Designing a minibinder against holo-[acyl-carrier-protein] synthase

How do you get a small helical protein to hold on to a β-sheet face where greasy side chains sit among serines and charged groups? The binder has to cover the nonpolar surface without leaving polar groups cut off from both water and a partner. That is the problem at this site on holo-[acyl-carrier-protein] synthase from Herpetosiphon aurantiacus. All structures and effects described here come from computation, not experiment.

Target sequence: MLVTGVDLIEIDRINQAVSRWGQRFARRVWTEAEWLRCRDSAQSLAARWAAKEAAAKALGVGLKGIGHPACAVAWREIEVANDTQGKPLLRLHGAAQQRANELGIRHWSVSLSHSGDQAIAFVVGMG

Starting binder, 80 residues: MTPEEILKNPSASSDEILNVILGKGGPPGPKLKKNLSPEFQKEIAARMRDILAEIEGPTDPEALLLKRLLEKFIAKVESQ

Modelled complex:
């Protein structure tokens, strides 16, 4: 089984959302580990946003918004972590991990990039 | 333009190919708002190459289609 997702986001949209909504918004989207690593880099935050969107596409699920909790995965349940060499890796939690188990996906790869005003993320899941 | 149509089109630009890739599993409509710089396209191609190296022996038609789209994008960018 192979699942894929790709997403591209304008970095300014992330800057604007963080500036407008502050720490409450940020805590809903990024884990503490992601925030501590990336809080000084709008590009890095945007890349993780794109990775969460890409992973949700790969899982065939929506990301949680107000009013639709039953079928959606929370943003924080899709986490971009790093290995000991700094390579990004995808960690799933809660409902996201349960959905991956239902699909039989056991191995995830994520790749991130940014340039200028845009960020992109690629997610592949294999079972 | 469908993935099958883009794969058969030797004149497809790197942005057109990427737009088809971005459309998989997502909302309808164009995904790119503006042309990407050549430098960013090369970086994207490098990241696609990294992901392809982790995919081994897919037999699923959708997996093969994605692999072909990524390979087409990489080839287009690297030929520039």
């Amino acid at each position: 089984m192979l699942v894929t997702g790709v997403d591209l986001i304008e970095i300014d949209r992330i800057n604007q959302a963080v500036s407008r909504w502050g720490q409450r918004f940020a805590r809903r989207v990024w884990t503490e580990a992601e925030w501590l690593r990336c809080r000084d880099s709008a590009q890095s935050l945007a890349a993780r946003w794109a990775a969460k969107e890409a992973a949700a596409k790969a899982l065939g699920v929506g990301l949680k918004g107000i009013g639709h909790p039953a079928c959606a995965v929370a943003w924080r349940e899709i986490e971009v972590a790093n290995d000991t060499q700094g390579k990004p890796l995808l960690r799933l939690h809660g409902a996201a991990q349960q959905r991956a188990n239902e699909l039989g996906i056991r191995h995830w790869s994520v790749s991130l990039s940014h340039s200028g005003d845009q960020a992109i993320a690629f997610v592949v899941g294999m079972g | 333009m469908t993935p099958e149509e883009i794969l058969k089109n030797p004149s497809a630009s790197s942005d057109e190919i990427l737009n088809v890739i971005l459309g998989k599993g997502g909302p309808p409509g164009p995904k790119l708002k503006k042309n990407l710089s050549p430098e960013f396209q090369k970086e994207i191609a490098a990241r696609m190459r990294d992901i392809l190296a982790e995919i081994e022996g897919p037999t699923d038609p959708e997996a093969l289609l994605l692999k072909r789209l990524l390979e087409k994008f990489i080839a287009k960018v690297e030929s520039q």

In the starting model, binder helix 2 lies against target V6, D7 and L8. Helix 3 runs along the target strands carrying S109 to S115 and Q118 to V124, and helix 4 meets target L2 and T4. Each variant is a single edit to the parent, meaning the best binder so far, and is compared with it. An edit carries forward only where I say so.

1. As for K34->R, the binder ends up binding about as well as before in the prediction. The loop lysine forms a salt bridge with target D117, and arginine keeps it while also reaching target E10. Binder I51 meanwhile loses contact with target S111. The added ion pair may be worth little because water competes for both charges.

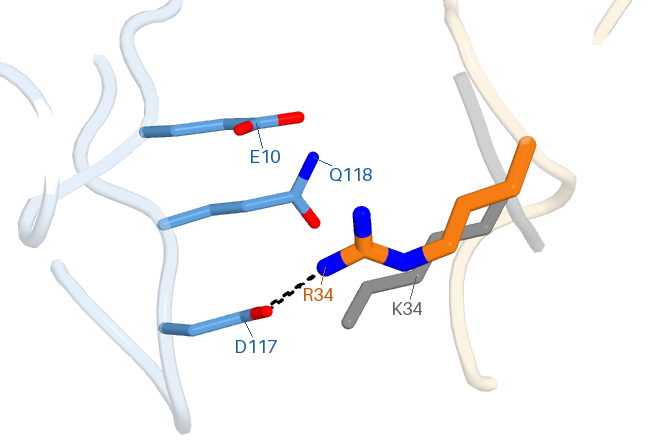
K34->R, with the old side chain in gray, the new one in orange, and target E10, D117 and Q118 in blue. Only one of the repeated predictions is pictured each time, with dashes for its possible hydrogen bonds; the text follows the consensus of the predictions, so the two can differ.

2. Once P58->M is made, the binder is predicted to grip the target far more tightly than the parent does. The loop proline has no lasting target contact, whereas methionine settles against target L2 and M126. Binder L32 and F40 also pick up target L8 and A119 respectively, though I51 loses target S111. The long, flexible side chain probably helps by covering a nonpolar patch beyond proline's reach. This variant becomes the parent.

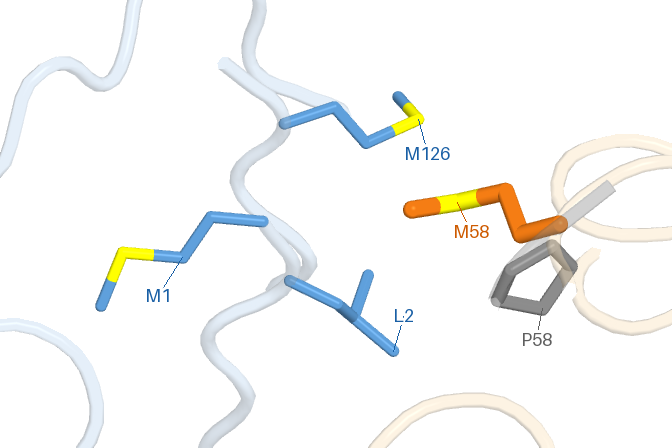
P58->M beside target M1, L2 and M126.

3. Carrying A63->V, the binder is expected to be much weaker than the parent. This helix 4 alanine only grazes target L2, while valine rests firmly against it, so the contacts don't explain the loss. Crowding is possible, as is valine's poorer fit to a helical backbone.

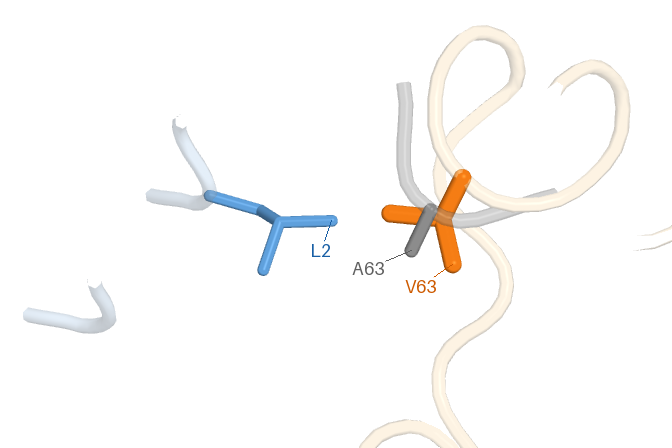
A63->V next to target L2.

4. L22->H is expected to weaken binding greatly. The helix 2 leucine nestles against target V6, D7 and L8, and its backbone hydrogen-bonds to target K57. With histidine, the binder cannot be placed reliably. A polar ring is presumably a poor substitute for leucine between these aliphatic side chains.

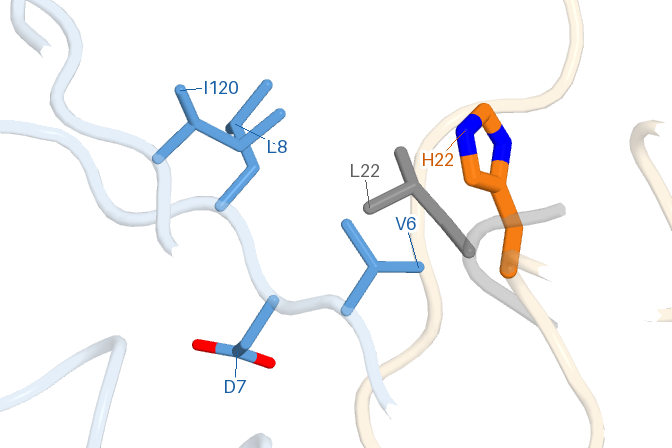
L22->H with target V6, D7, L8 and I120.

5. With E43->K, the modelled binder grips the target better. On helix 3, glutamate's hydrogen bond to target S113 gives way to one from lysine to the backbone of target H114. Lysine can donate to a backbone carbonyl, and its positive charge may also suit a stretch of target that includes D117. This variant is the new parent.

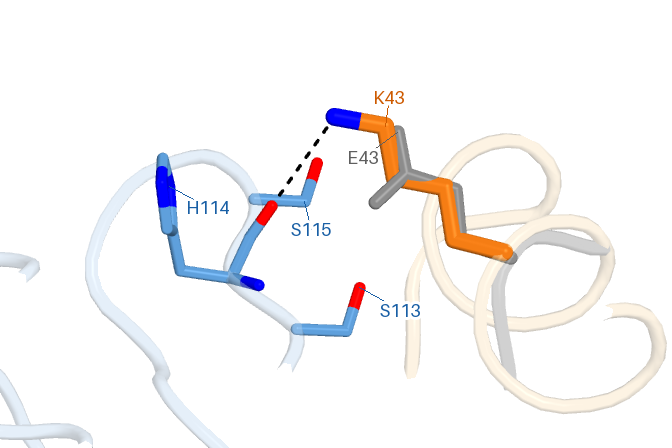
E43->K alongside target S113, H114 and S115.

6. Introducing M58->F leaves the binder's computed affinity about unchanged. Phenylalanine keeps methionine's contacts with target L2 and M126 and adds target M1, while binder I55 gains target L2. Methionine may already cover the useful part of this patch, and it stays in the parent.

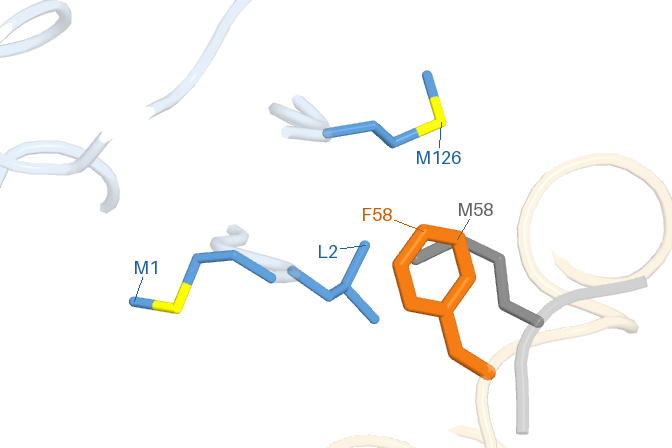
M58->F with target M1, L2 and M126.

7. As for E62->W, the binder ends up with far worse predicted binding. The helix 4 glutamate just brushes target L2, and the tryptophan variant has no dependable docking arrangement. The large ring may not fit here, or the helix may miss its charge, but there are no trustworthy contacts to settle the matter.

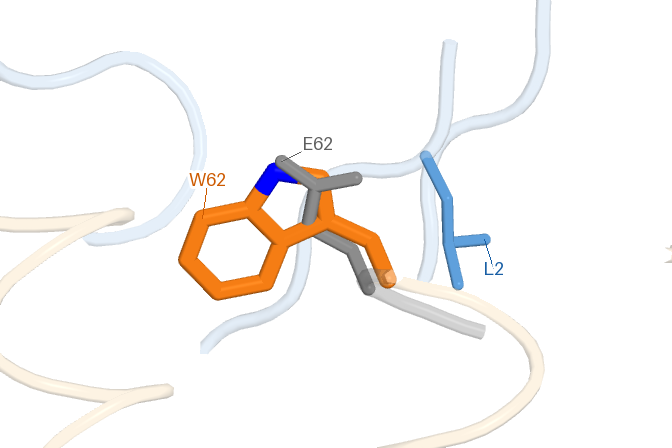
E62->W near target L2.

8. Once F40->H is made, the binder is predicted to hold the target far more loosely than the parent does. From helix 3, phenylalanine spreads over target S113, H114, S115, Q118, A119 and I120. Histidine leaves the binder's position uncertain. Although aromatic, it is smaller and more polar, and probably cannot provide the same cover across both strands.

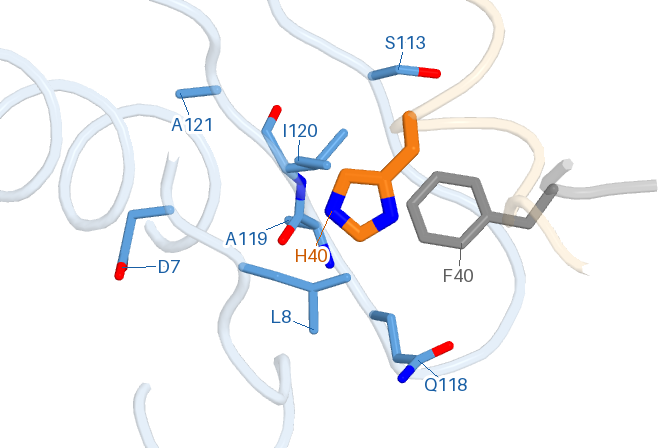
F40->H laid onto the parent's pose, with target D7, L8, S113 and Q118 to A121.

9. Carrying F40->T, the binder is modelled as far weaker than the parent. Phenylalanine's broad footprint shrinks to target S115, which threonine touches and hydrogen-bonds to. The binder shifts: its R47 gains target S113, its L18 leaves target I120, and its K43 loses the bond to target H114. Together with histidine, this suggests that position 40 needs a large nonpolar surface.

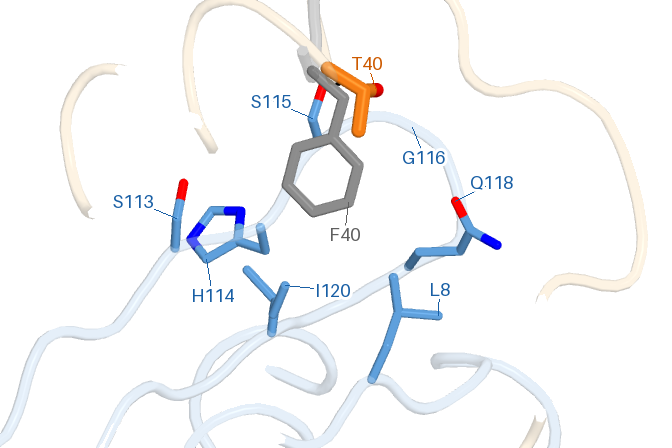
F40->T among target L8, S113 to G116, Q118 and I120.

10. D60->P is expected to weaken binding. The loop aspartate makes glancing contact with target M1 and L2, and proline makes none that persists. So little contact is lost that the cause may lie in the backbone, with proline restricting the loop that presents binder M58.

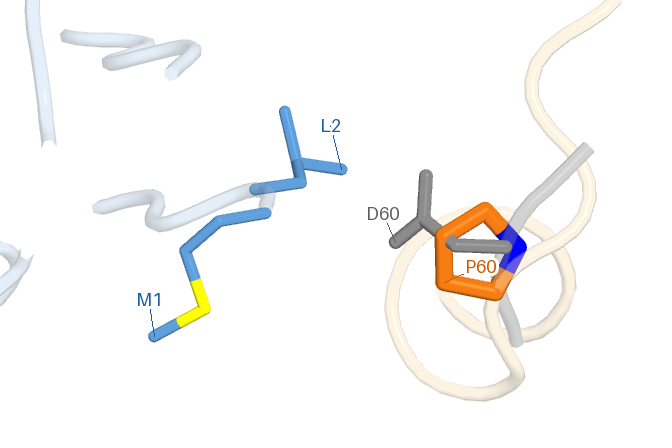
D60->P beside target M1 and L2.

11. With L22->F, the binder grips the target much worse in the model. Phenylalanine retains leucine's contacts with target V6, D7 and L8 and adds target I120, but the backbone bond to target K57 disappears. Binder L18 loses target I120, and binder I21 loses target V6. The ring seems to make room for itself at its neighbours' expense, so hydrophobicity alone is not enough.

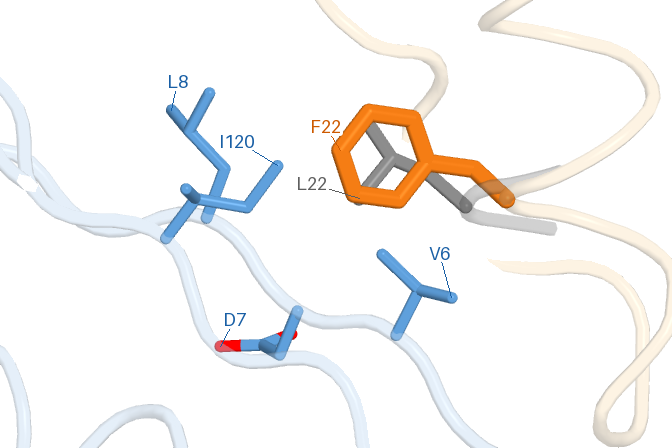
L22->F with target V6, D7, L8 and I120.

12. Introducing E54->D decreases the binder's predicted affinity. The helix 3 glutamate forms a salt bridge with target K87 and a hydrogen bond with target S109. Aspartate still bonds to S109 and sits against it, but the salt bridge is gone, probably because the side chain is a methylene shorter. Binder L66 also loses target T4.

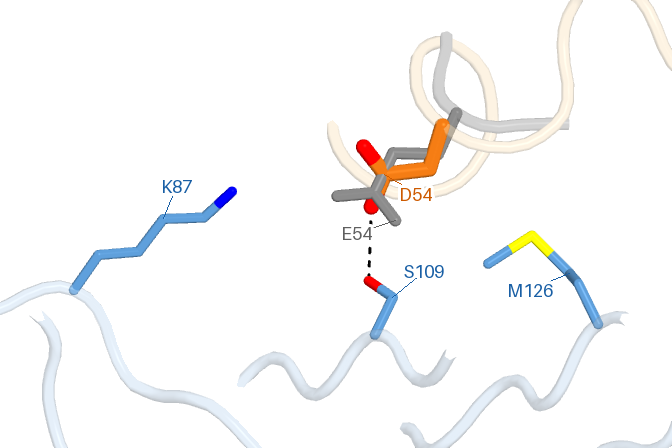
E54->D with target K87, S109 and M126.

13. As for I55->R, the binder ends up binding far worse in the calculation. This helix 3 isoleucine only skims target L2, V124 and M126, yet arginine yields no well-defined complex. Those neighbours are all nonpolar, so a long, charged side chain would plausibly be costly to fit among them.

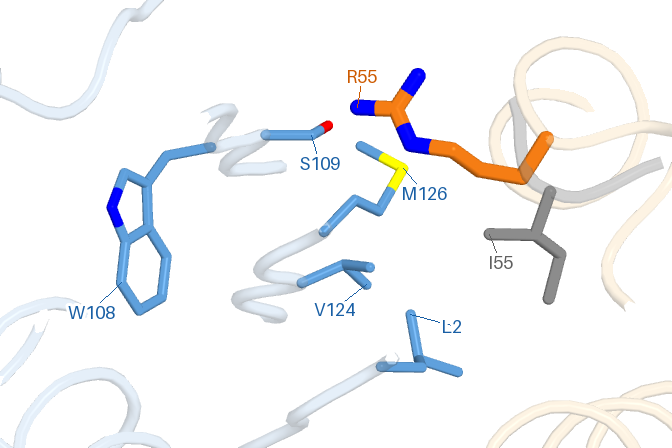
I55->R laid onto the parent's pose, with target L2, W108, S109, V124 and M126.

14. Once L22->R is made, the binder is expected to grip far more loosely than the parent does. Leucine's fit against target V6, D7 and L8 gives way to an unresolved binding mode, despite the acidic D7 nearby. Since histidine and phenylalanine also fare badly, the spot appears to select for both leucine's shape and its nonpolar character.

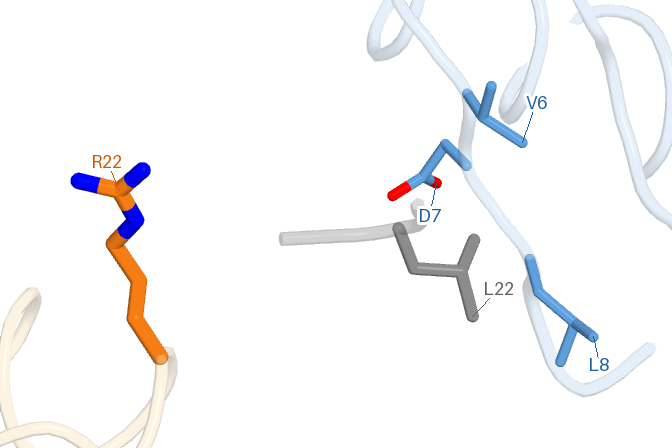
L22->R superimposed on the parent's pose, with target V6, D7 and L8.

15. Carrying E54->A, the binder is predicted to be weaker than the parent. Alanine gives up glutamate's bonds to target K87 and S109 and makes only faint contact with target M126. Binder R47 gains a hydrogen bond to target S111 and binder I51 meets target V124, without making up the difference. The lost salt bridge, shared with the aspartate variant, is the likely cause.

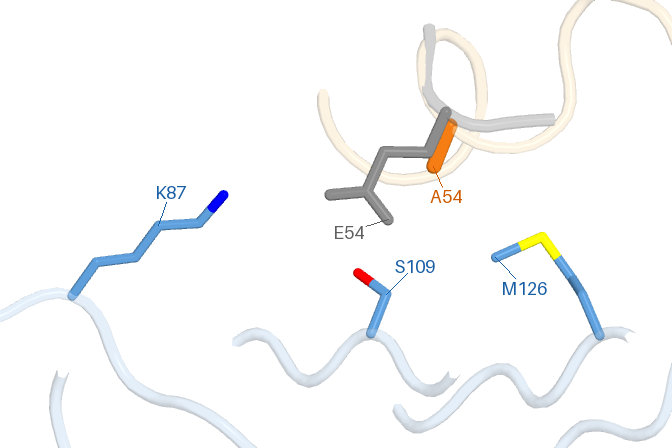
E54->A near target K87, S109 and M126.

16. L66->H is expected to weaken binding sharply. The helix 4 leucine leans on target L2 and T4, and with histidine no reliable placement emerges. Leucine probably anchors this helix through nonpolar contact that an imidazole ring reproduces poorly.

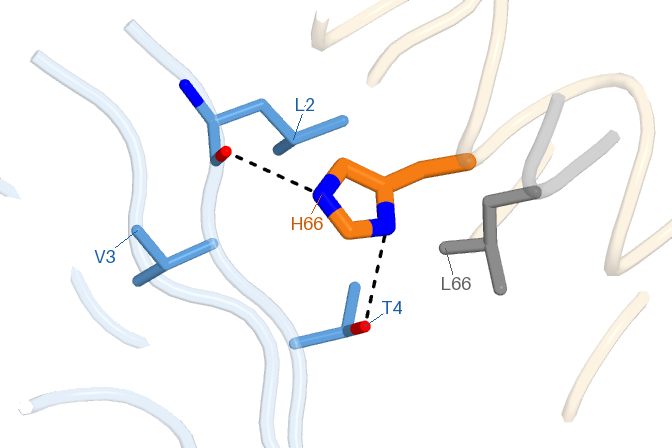
L66->H beside target L2, V3 and T4.

17. With K24->L, the binder is predicted to grip the target better. The loop lysine lightly touches target T4 and K57, whereas leucine sits squarely against T4. Binder R47 loses target F122. The gain may come from covering the threonine's methyl group, from removing a positive charge near target K57, or both. This variant becomes the parent.

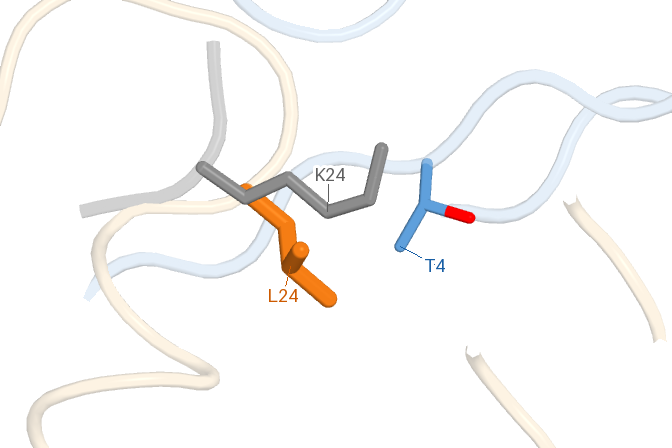
K24->L next to target T4.

18. Introducing G25->W greatly decreases the binder's computed affinity. The loop glycine lies just within reach of target T4, K57 and A58. Tryptophan takes up contact with T4 while binder L24 loses it. Binder E54 trades its hydrogen bond to target S109 for simple contact, and binder R47 regains target F122. The ring probably displaces a useful neighbour, and the loop may also need glycine's flexibility.

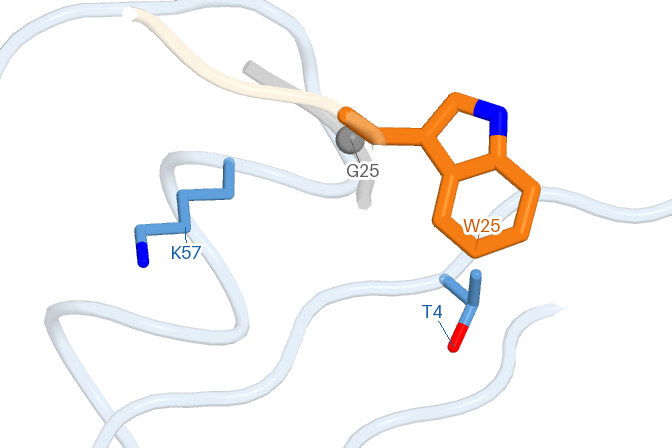
G25->W with target T4 and K57.

19. As for I44->Y, the binder ends up with much worse predicted binding. Both side chains reach from helix 3 to target I120 and F122, so the changes show up elsewhere. Binder L18, I21 and L22 lose target I120, V6 and D7 respectively, while binder L22, I51 and E54 gain target I120, V124 and S109. The bulkier tyrosine appears to disturb how helix 2 sits on the sheet.

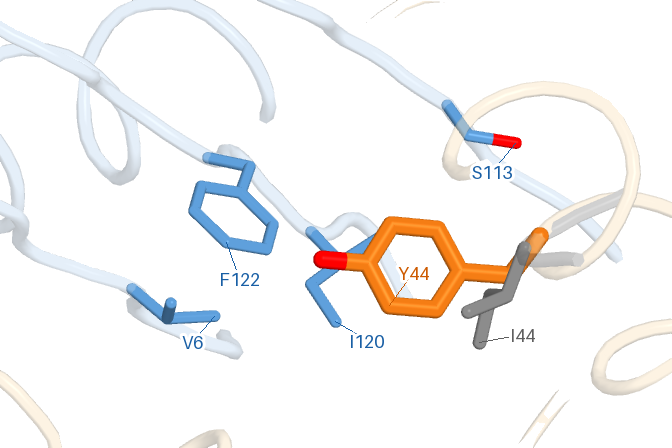
I44->Y among target V6, S113, I120 and F122.

The best design overall is variant 17, which combines P58->M, E43->K and K24->L. It is predicted to bind far better than the start, and its interface is modelled with confidence.

Final binder: MTPEEILKNPSASSDEILNVILGLGGPPGPKLKKNLSPEFQKKIAARMRDILAEIEGMTDPEALLLKRLLEKFIAKVESQ

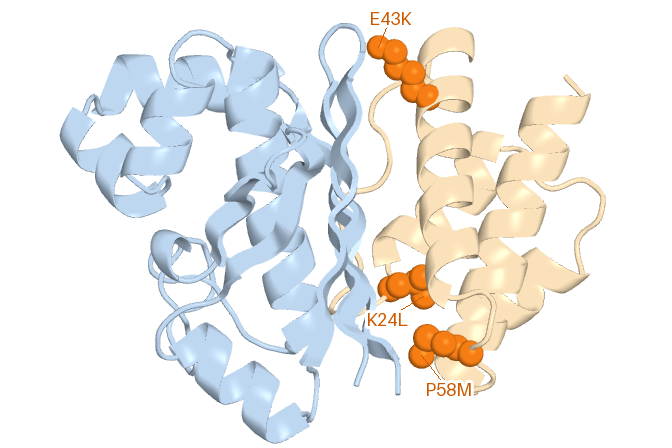
The whole final complex, with the target in pale blue, the binder in pale orange and the side chains that differ from the start as orange spheres.

So what does this target want? The predictions favor a closely fitted nonpolar core: leucine at binder 22 against target V6 to L8, phenylalanine at 40 across the target strands bearing S113 and I120, and isoleucine rather than tyrosine at 44. Binder L18, I21, L32, M48 and I51 fill out that surface. Near the target's N-terminus, they favor methionine or phenylalanine at binder 58 over target L2 and M126, and leucines at binder 24 and 66 against target T4.

For the polar contacts, the predictions favor lysine at binder 43, bonding to the backbone of target H114, and glutamate at 54, long enough to engage target K87 as well as S109. Lysine and arginine serve about equally at binder 34.

On the binder, they argue against polar or charged replacements at 22, 40, 55 and 66, extra bulk at 22, 25, 44, 62 and 63, and proline at 60. When a larger side chain gains a contact in the model, check what its neighbours lose.